The surface in question lay on a bacterial SUI1 domain-containing protein, where a helix from the middle of the chain met the C-terminal helix, with loop residues along the edge. It mixed charged and amide side chains with hydrophobic ones, and the binder was an antibody Fv.

The target sequence was: MTKLTNGQGWAFVPELAPSAKRNQASPKPKIRSEKRSGKIVTVISGLHTYGTDRLNNIAKELKSLCASGGTVKNGVIEIQGDKTAQIREWFNKNL

The starting Fv was: VH: EVQLVESGGGLVQPGGSLRLSCAASGFTLGSYRIHWVRQAPGKGLEWVAYIHKVLLDTSYADSVKGRFTISADTSKNTAYLQMNSLRAEDTAVYYCARLPVGRRVESSDSDFYWGQGTLVTVSS VL: DIQMTQSPSSLSASVGDRVTITCRASQSIGNALAWYQQKPGKAPKLLIYSASSLKSGVPSRFSGSRSGTDFTLTISSLQPEDFATYYCQQYRDPYPTTFGQGTKVEIK

H: and L: mark the binder's heavy and light chains, each numbered sequentially, and residues without a prefix belong to the target. All structures came from modelling, and every effect on binding was predicted from those modelled interfaces rather than measured. Each variant was built on the best design so far, the incumbent, and compared with it. The starting Fv had no reliable placement on the target.

We began with H:L55N + H:R104K, which was disfavored by the calculation. A leucine in CDR-H2 became polar and an arginine in CDR-H3 became lysine, but neither design docked convincingly, so contacts could not explain the difference.

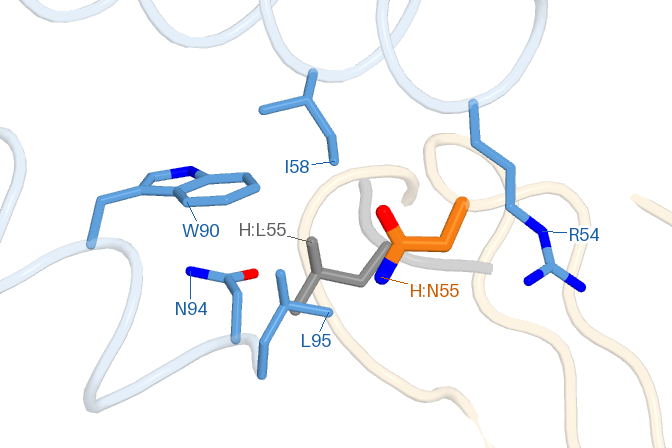
H:L55N is shown with target R54, I58, W90, N94 and L95, with the old side chain gray, the new one orange and the target blue. Each close-up shows one of several predicted models, with close polar atoms joined by dashes; the text goes by what most predictions agree on, which may be fewer bonds.

H:V54Q + H:L56K + H:S110Q came out behind in the prediction. Hydrophobic side chains in CDR-H2 gave way to polar ones, alongside a change in CDR-H3, and again there was no dependable pose to interpret.

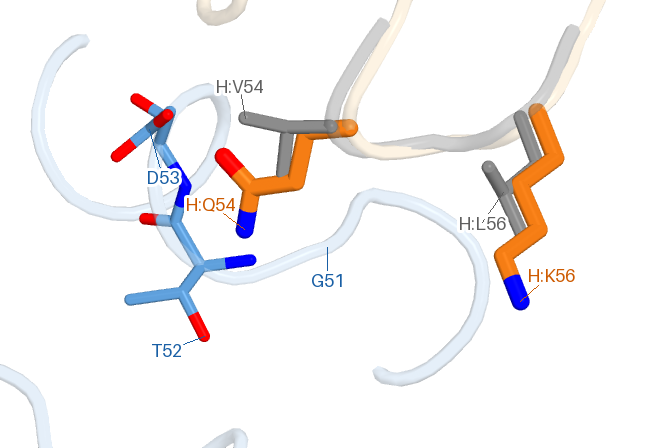
H:V54Q + H:L56K is shown with target G51, T52 and D53.

For H:L56M + H:D57E the predicted effect was positive, and this variant became the incumbent. A defined pose emerged, with H:M56 lying against D53, R54 and N57, and H:E57 grazing S26 and R54. Flexible methionine may have suited the polar helix surface, and glutamate offered a longer reach toward the arginine, but the two contributions could not be separated.

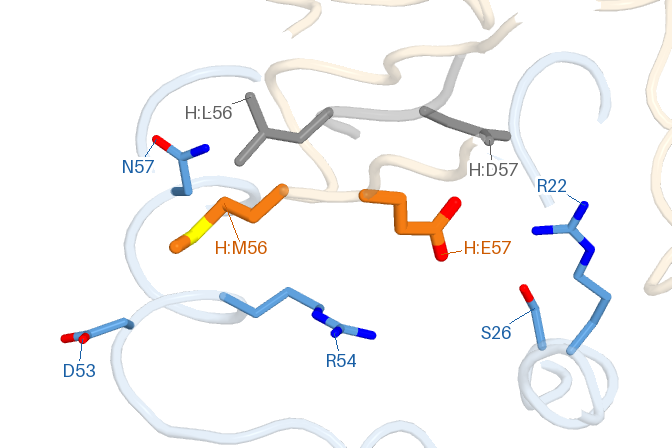
H:L56M + H:D57E is shown with target R22, S26, D53, R54 and N57.

H:S31T + H:Y32D + H:V54Q was strongly disfavored, and the pose dissolved. In CDR-H1, H:S31 had hydrogen-bonded to E61 and, through backbone, to N94, while H:Y32 had only brushed K93 and N94. H:V54 had nestled against N57, I58, E61 and W90. Putting an amide on that partly hydrophobic patch was a plausible cost, though it was not tested alone.

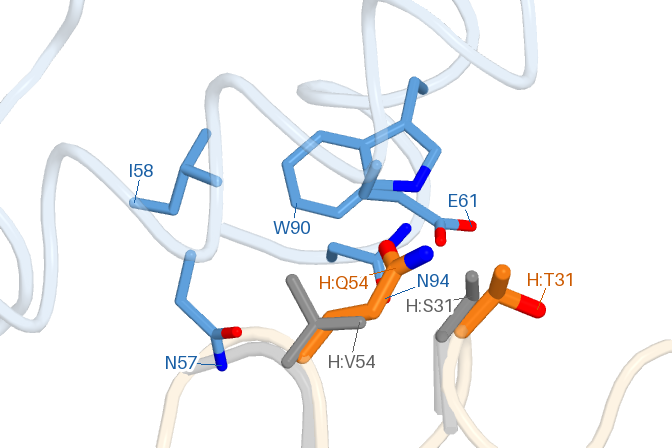
H:V54Q + H:S31T is shown with target N57, I58, E61, W90 and N94.

H:S31N + H:L55W fell far behind in the prediction, with no reliable docking. Besides replacing the serine that bonded to E61, it removed a leucine that had rested on I58, W90 and L95 and made a backbone hydrogen bond to R54. Tryptophan may have been too bulky for that space.

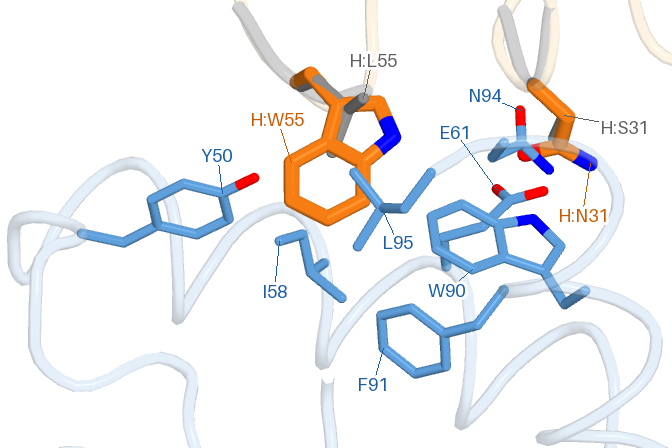
H:L55W + H:S31N is shown with target Y50, I58, E61, W90, F91, N94 and L95.

The calculation disfavored H:M56H + H:R103L. The methionine's packing on the central helix and the arginine's hydrogen bond to the L95 backbone vanished along with the pose. Leucine's side chain could not donate that bond, and histidine was probably less adaptable than methionine.

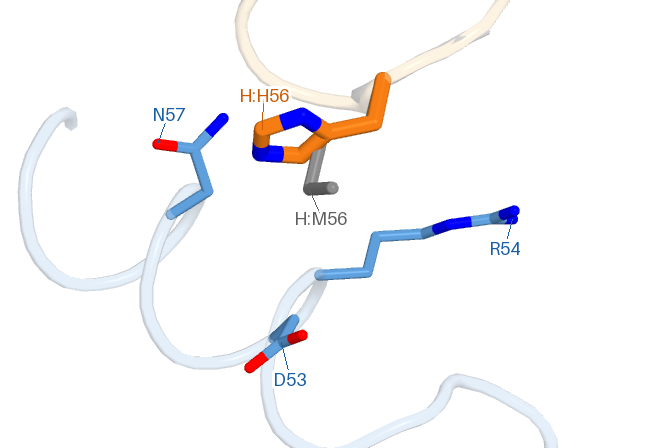
H:M56H is shown with target D53, R54 and N57.

H:E106T + L:Y95R came out far ahead in the prediction and became the incumbent. Neither position, in CDR-H3 or CDR-L3, held a steady target contact before or after, so the effect appeared indirect. The Fv shifted: H:R33 gained a hydrogen bond to the N94 backbone, and H:V105 settled on K93. Meanwhile the backbone bonds from H:S31 to N94 and H:R104 to L95 were lost, as was the packing of L:P94 on N23. These exchanges did not clearly explain so large a gain.

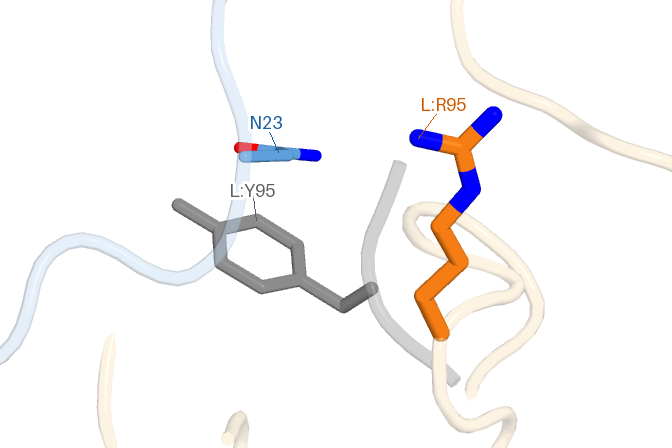
L:Y95R is shown with target N23.

With H:M56H + H:R103Y + H:R104Q, the predicted effect was strongly negative and no stable placement remained. H:R104 had bonded to the P27 backbone and leaned on N92 and L95, while H:R103 had bonded to the L95 backbone. Losing both long, positive donors probably hurt, although the methionine's helix contacts were lost too.

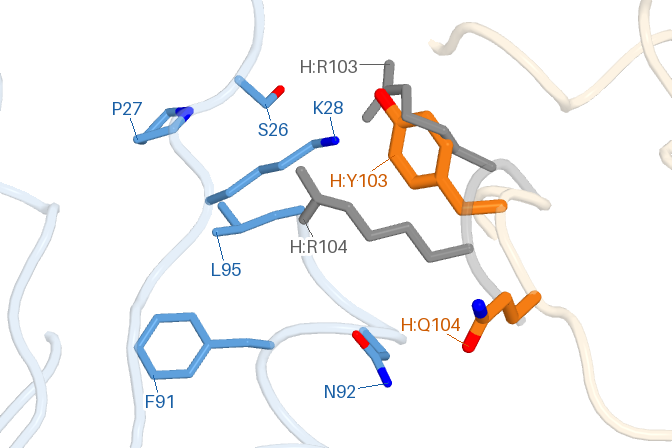
H:R104Q + H:R103Y is shown with target S26, P27, K28, F91, N92 and L95.

H:R103H + H:R104Y was disfavored by the calculation. The histidine had no lasting contact, and the tyrosine kept only N92, so the bonds to L95 and P27 disappeared. In the shifted pose, H:K53 and H:V54 gained backbone bonds to N57 and L:R95 reached R22, while H:V105 left N92. The gains apparently did not make up for the arginines.

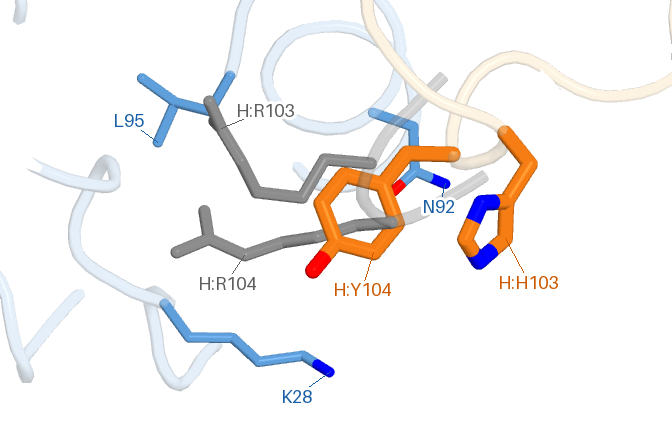
H:R104Y + H:R103H is shown with target K28, N92 and L95.

H:S31G + H:V54L landed far behind in the prediction. Glycine gave up the hydrogen bond to E61 and merely skimmed N94. Leucine kept valine's contacts with I58, E61 and W90 and added packing and a backbone bond at N57, but the pose moved and H:M56 lost N57. The missing serine or the extra bulk could have been responsible.

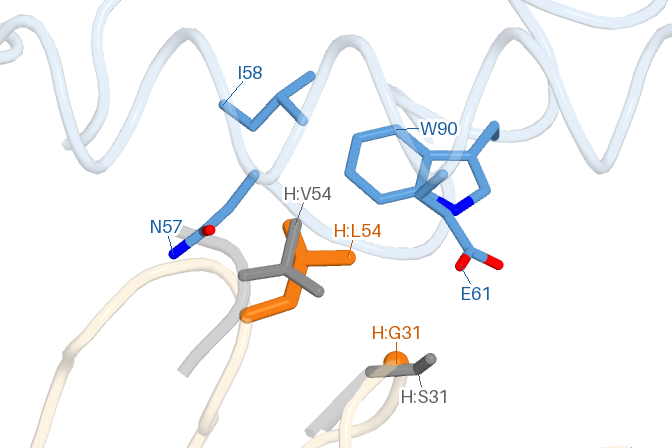
H:V54L + H:S31G is shown with target N57, I58, E61 and W90.

The predicted effect of H:L55F + H:E57P + H:R103K was strongly negative, with no trustworthy pose. An aromatic ring again replaced the leucine seated against I58, W90, N94 and L95. Proline may have distorted CDR-H2 where glutamate had lightly met Y50 and R54, and lysine may have been a poor substitute for arginine at the L95 backbone.

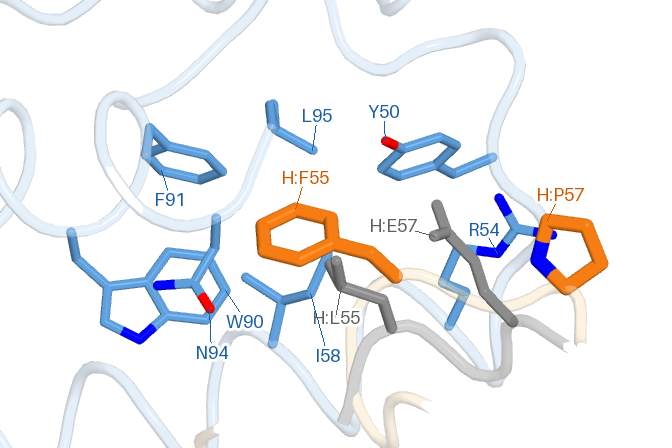
H:L55F + H:E57P is shown with target Y50, R54, I58, W90, F91, N94 and L95.

H:M56Q + H:R104E was heavily disfavored. Glutamine retained R54 but lost D53 and N57. Glutamate, reversing the arginine's charge, lost P27 and L95 and scarcely reached N92. Both positions thus covered less of the target, which new packing of H:V101 on K93 in the shifted pose apparently could not offset.

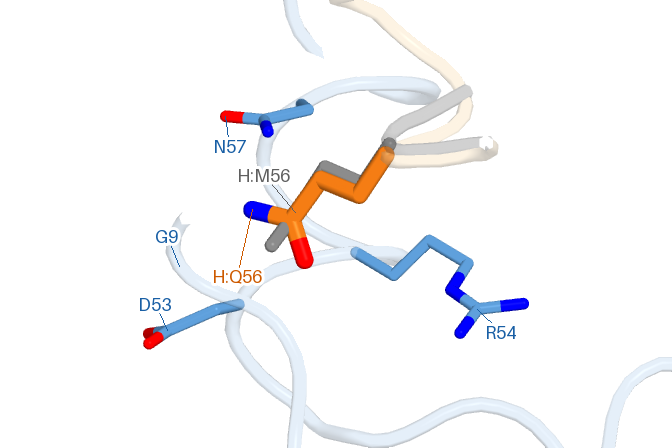
H:M56Q is shown with target G9, D53, R54 and N57.

H:R104L + L:D93L came out behind in the prediction. Position L:93 had no steady contact in either form. H:L104 still lay on N92 but lost L95 and the P27 bond, and as the Fv moved, H:V105 came away from N92 and K93. Hydrophobic packing alone seemed unable to replace the arginine.

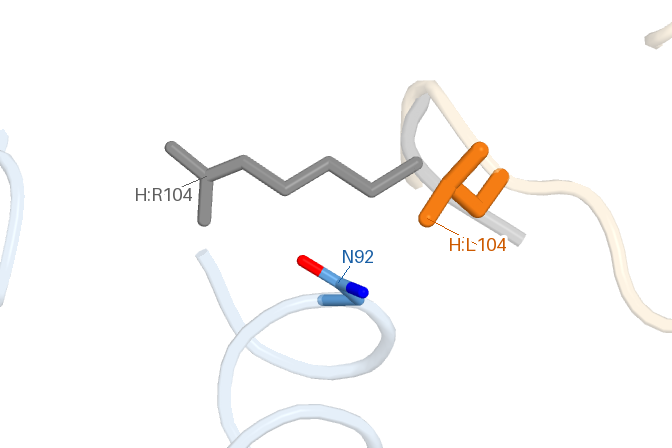
H:R104L is shown with target N92.

The calculation strongly disfavored H:R33L + H:H52S + H:K53R, which had no convincing pose. H:R33 and H:H52 had both hydrogen-bonded to N94, whereas H:K53 had only grazed N57. Leucine lacked a side-chain donor and serine had less reach, so losing the hold on N94 was the likeliest explanation.

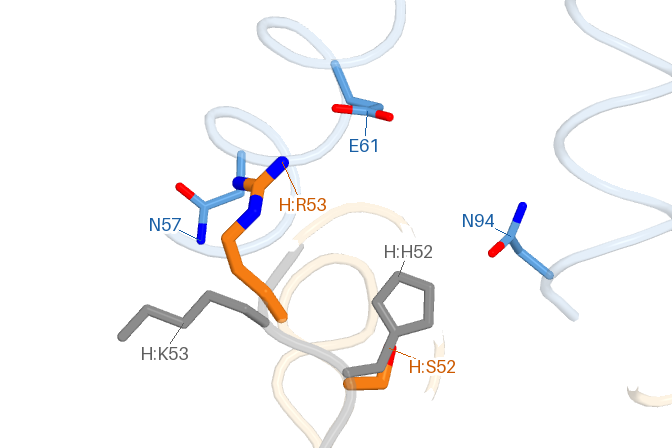
H:K53R + H:H52S is shown with target N57, E61 and N94.

For H:S31T + H:V101I + L:D93W the predicted effect was positive, making it the incumbent. Threonine packed on E61 where serine had hydrogen-bonded, isoleucine added N94 to its faint contacts with K93 and L95, and tryptophan made no steady contact. The pose shifted, giving H:K53 and H:V54 backbone bonds to N57, which may have helped. H:S31T had also appeared in a losing variant, so its companions or background evidently mattered.

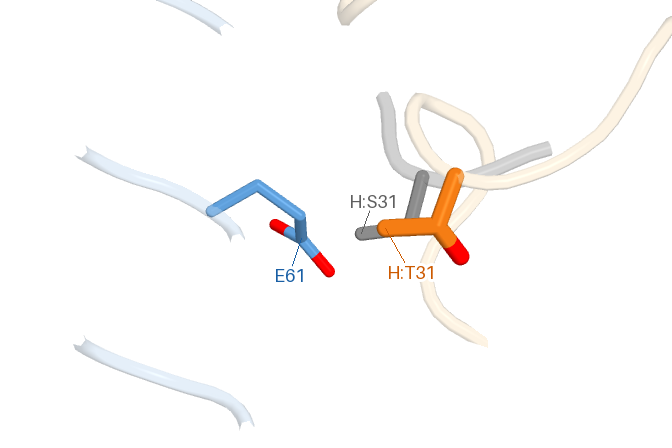
H:S31T is shown with target E61.

H:R33N + H:E57N finished far behind in the prediction. The shorter H:N33 lost the bond to the N94 backbone and only brushed K93 and N94. H:N57 stayed peripheral, near R54 and L95, without glutamate's charge. The backbone bonds from H:K53 and H:V54 to target N57 also went, suggesting a looser hold on both helices.

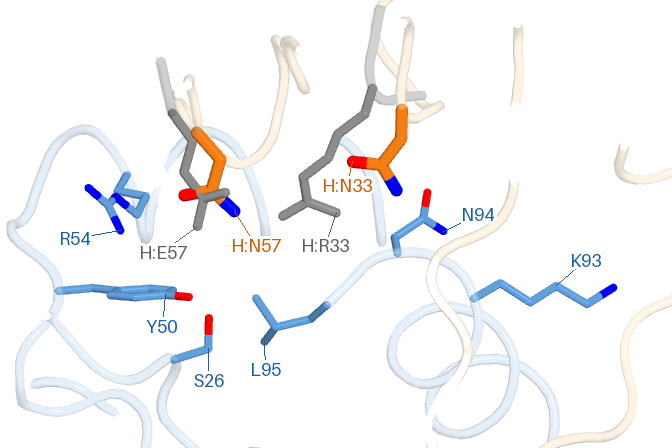
H:E57N + H:R33N is shown with target S26, Y50, R54, K93, N94 and L95.

H:Y32K + L:R95K was strongly disfavored by the calculation. H:K32 formed hydrogen bonds to N94 and the K93 backbone, where tyrosine had hardly made contact, but L:K95 lost the packing that arginine by then made on R22. With the pose shifted, H:H52 traded its earlier N94 contacts for a bond to that residue's backbone, and H:K53 lost its bond to N57. H:V54 gained packing on N57, and L:W93 on S26. The new contacts may have come at the expense of a better arrangement.

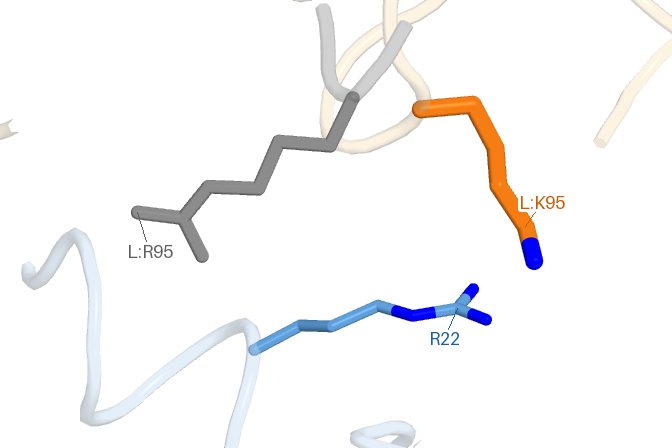
L:R95K is shown with target R22.

The best design overall therefore carried H:S31T + H:L56M + H:D57E + H:V101I + H:E106T + L:D93W + L:Y95R. It came out far ahead of the start in the prediction, with a confidently modelled interface.

Its sequence was: VH: EVQLVESGGGLVQPGGSLRLSCAASGFTLGTYRIHWVRQAPGKGLEWVAYIHKVLMETSYADSVKGRFTISADTSKNTAYLQMNSLRAEDTAVYYCARLPIGRRVTSSDSDFYWGQGTLVTVSS VL: DIQMTQSPSSLSASVGDRVTITCRASQSIGNALAWYQQKPGKAPKLLIYSASSLKSGVPSRFSGSRSGTDFTLTISSLQPEDFATYYCQQYRWPRPTTFGQGTKVEIK

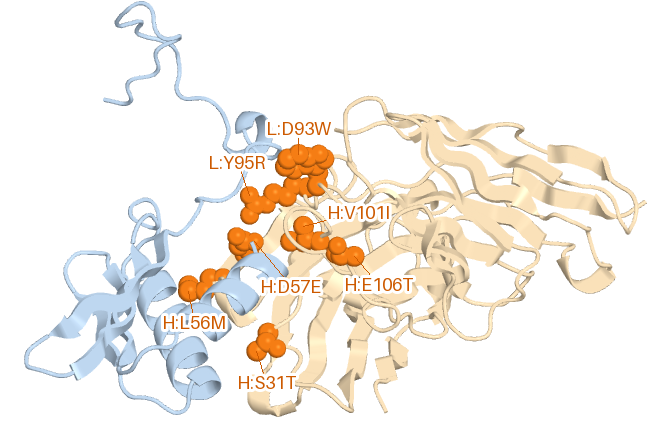
The final complex is shown with the target pale blue, the binder pale orange and the side chains that differ from the start as orange spheres.

So what did this target want? Because mutations always came in groups, the preferences were inferences. On the helices, the predictions favored modest aliphatic side chains, H:V54 and H:L55, over I58 and W90, with CDR-H2 backbone bonds to R54 and N57. Flexible H:M56 lay on D53 and R54, and a small hydroxyl-bearing residue at H:31 met E61.

At the C-terminal end, they favored hydrogen-bonding side chains with reach: H:R33 and H:H52 for N94, and H:R103 for the L95 backbone, with H:R104 against N92 and H:V105 against N92 and K93. At the edge, L:R95 packed on R22, which also formed a salt bridge with framework H:D62, despite the like charge of H:K65 nearby.

The changes to avoid, by these predictions, were aromatics at H:55, polar residues at H:54 or H:55, and replacement of H:M56 or the arginines at H:33, H:103 and H:104. Added contacts were no guarantee of a better prediction, and positions off the interface deserved attention for their apparent influence on the pose.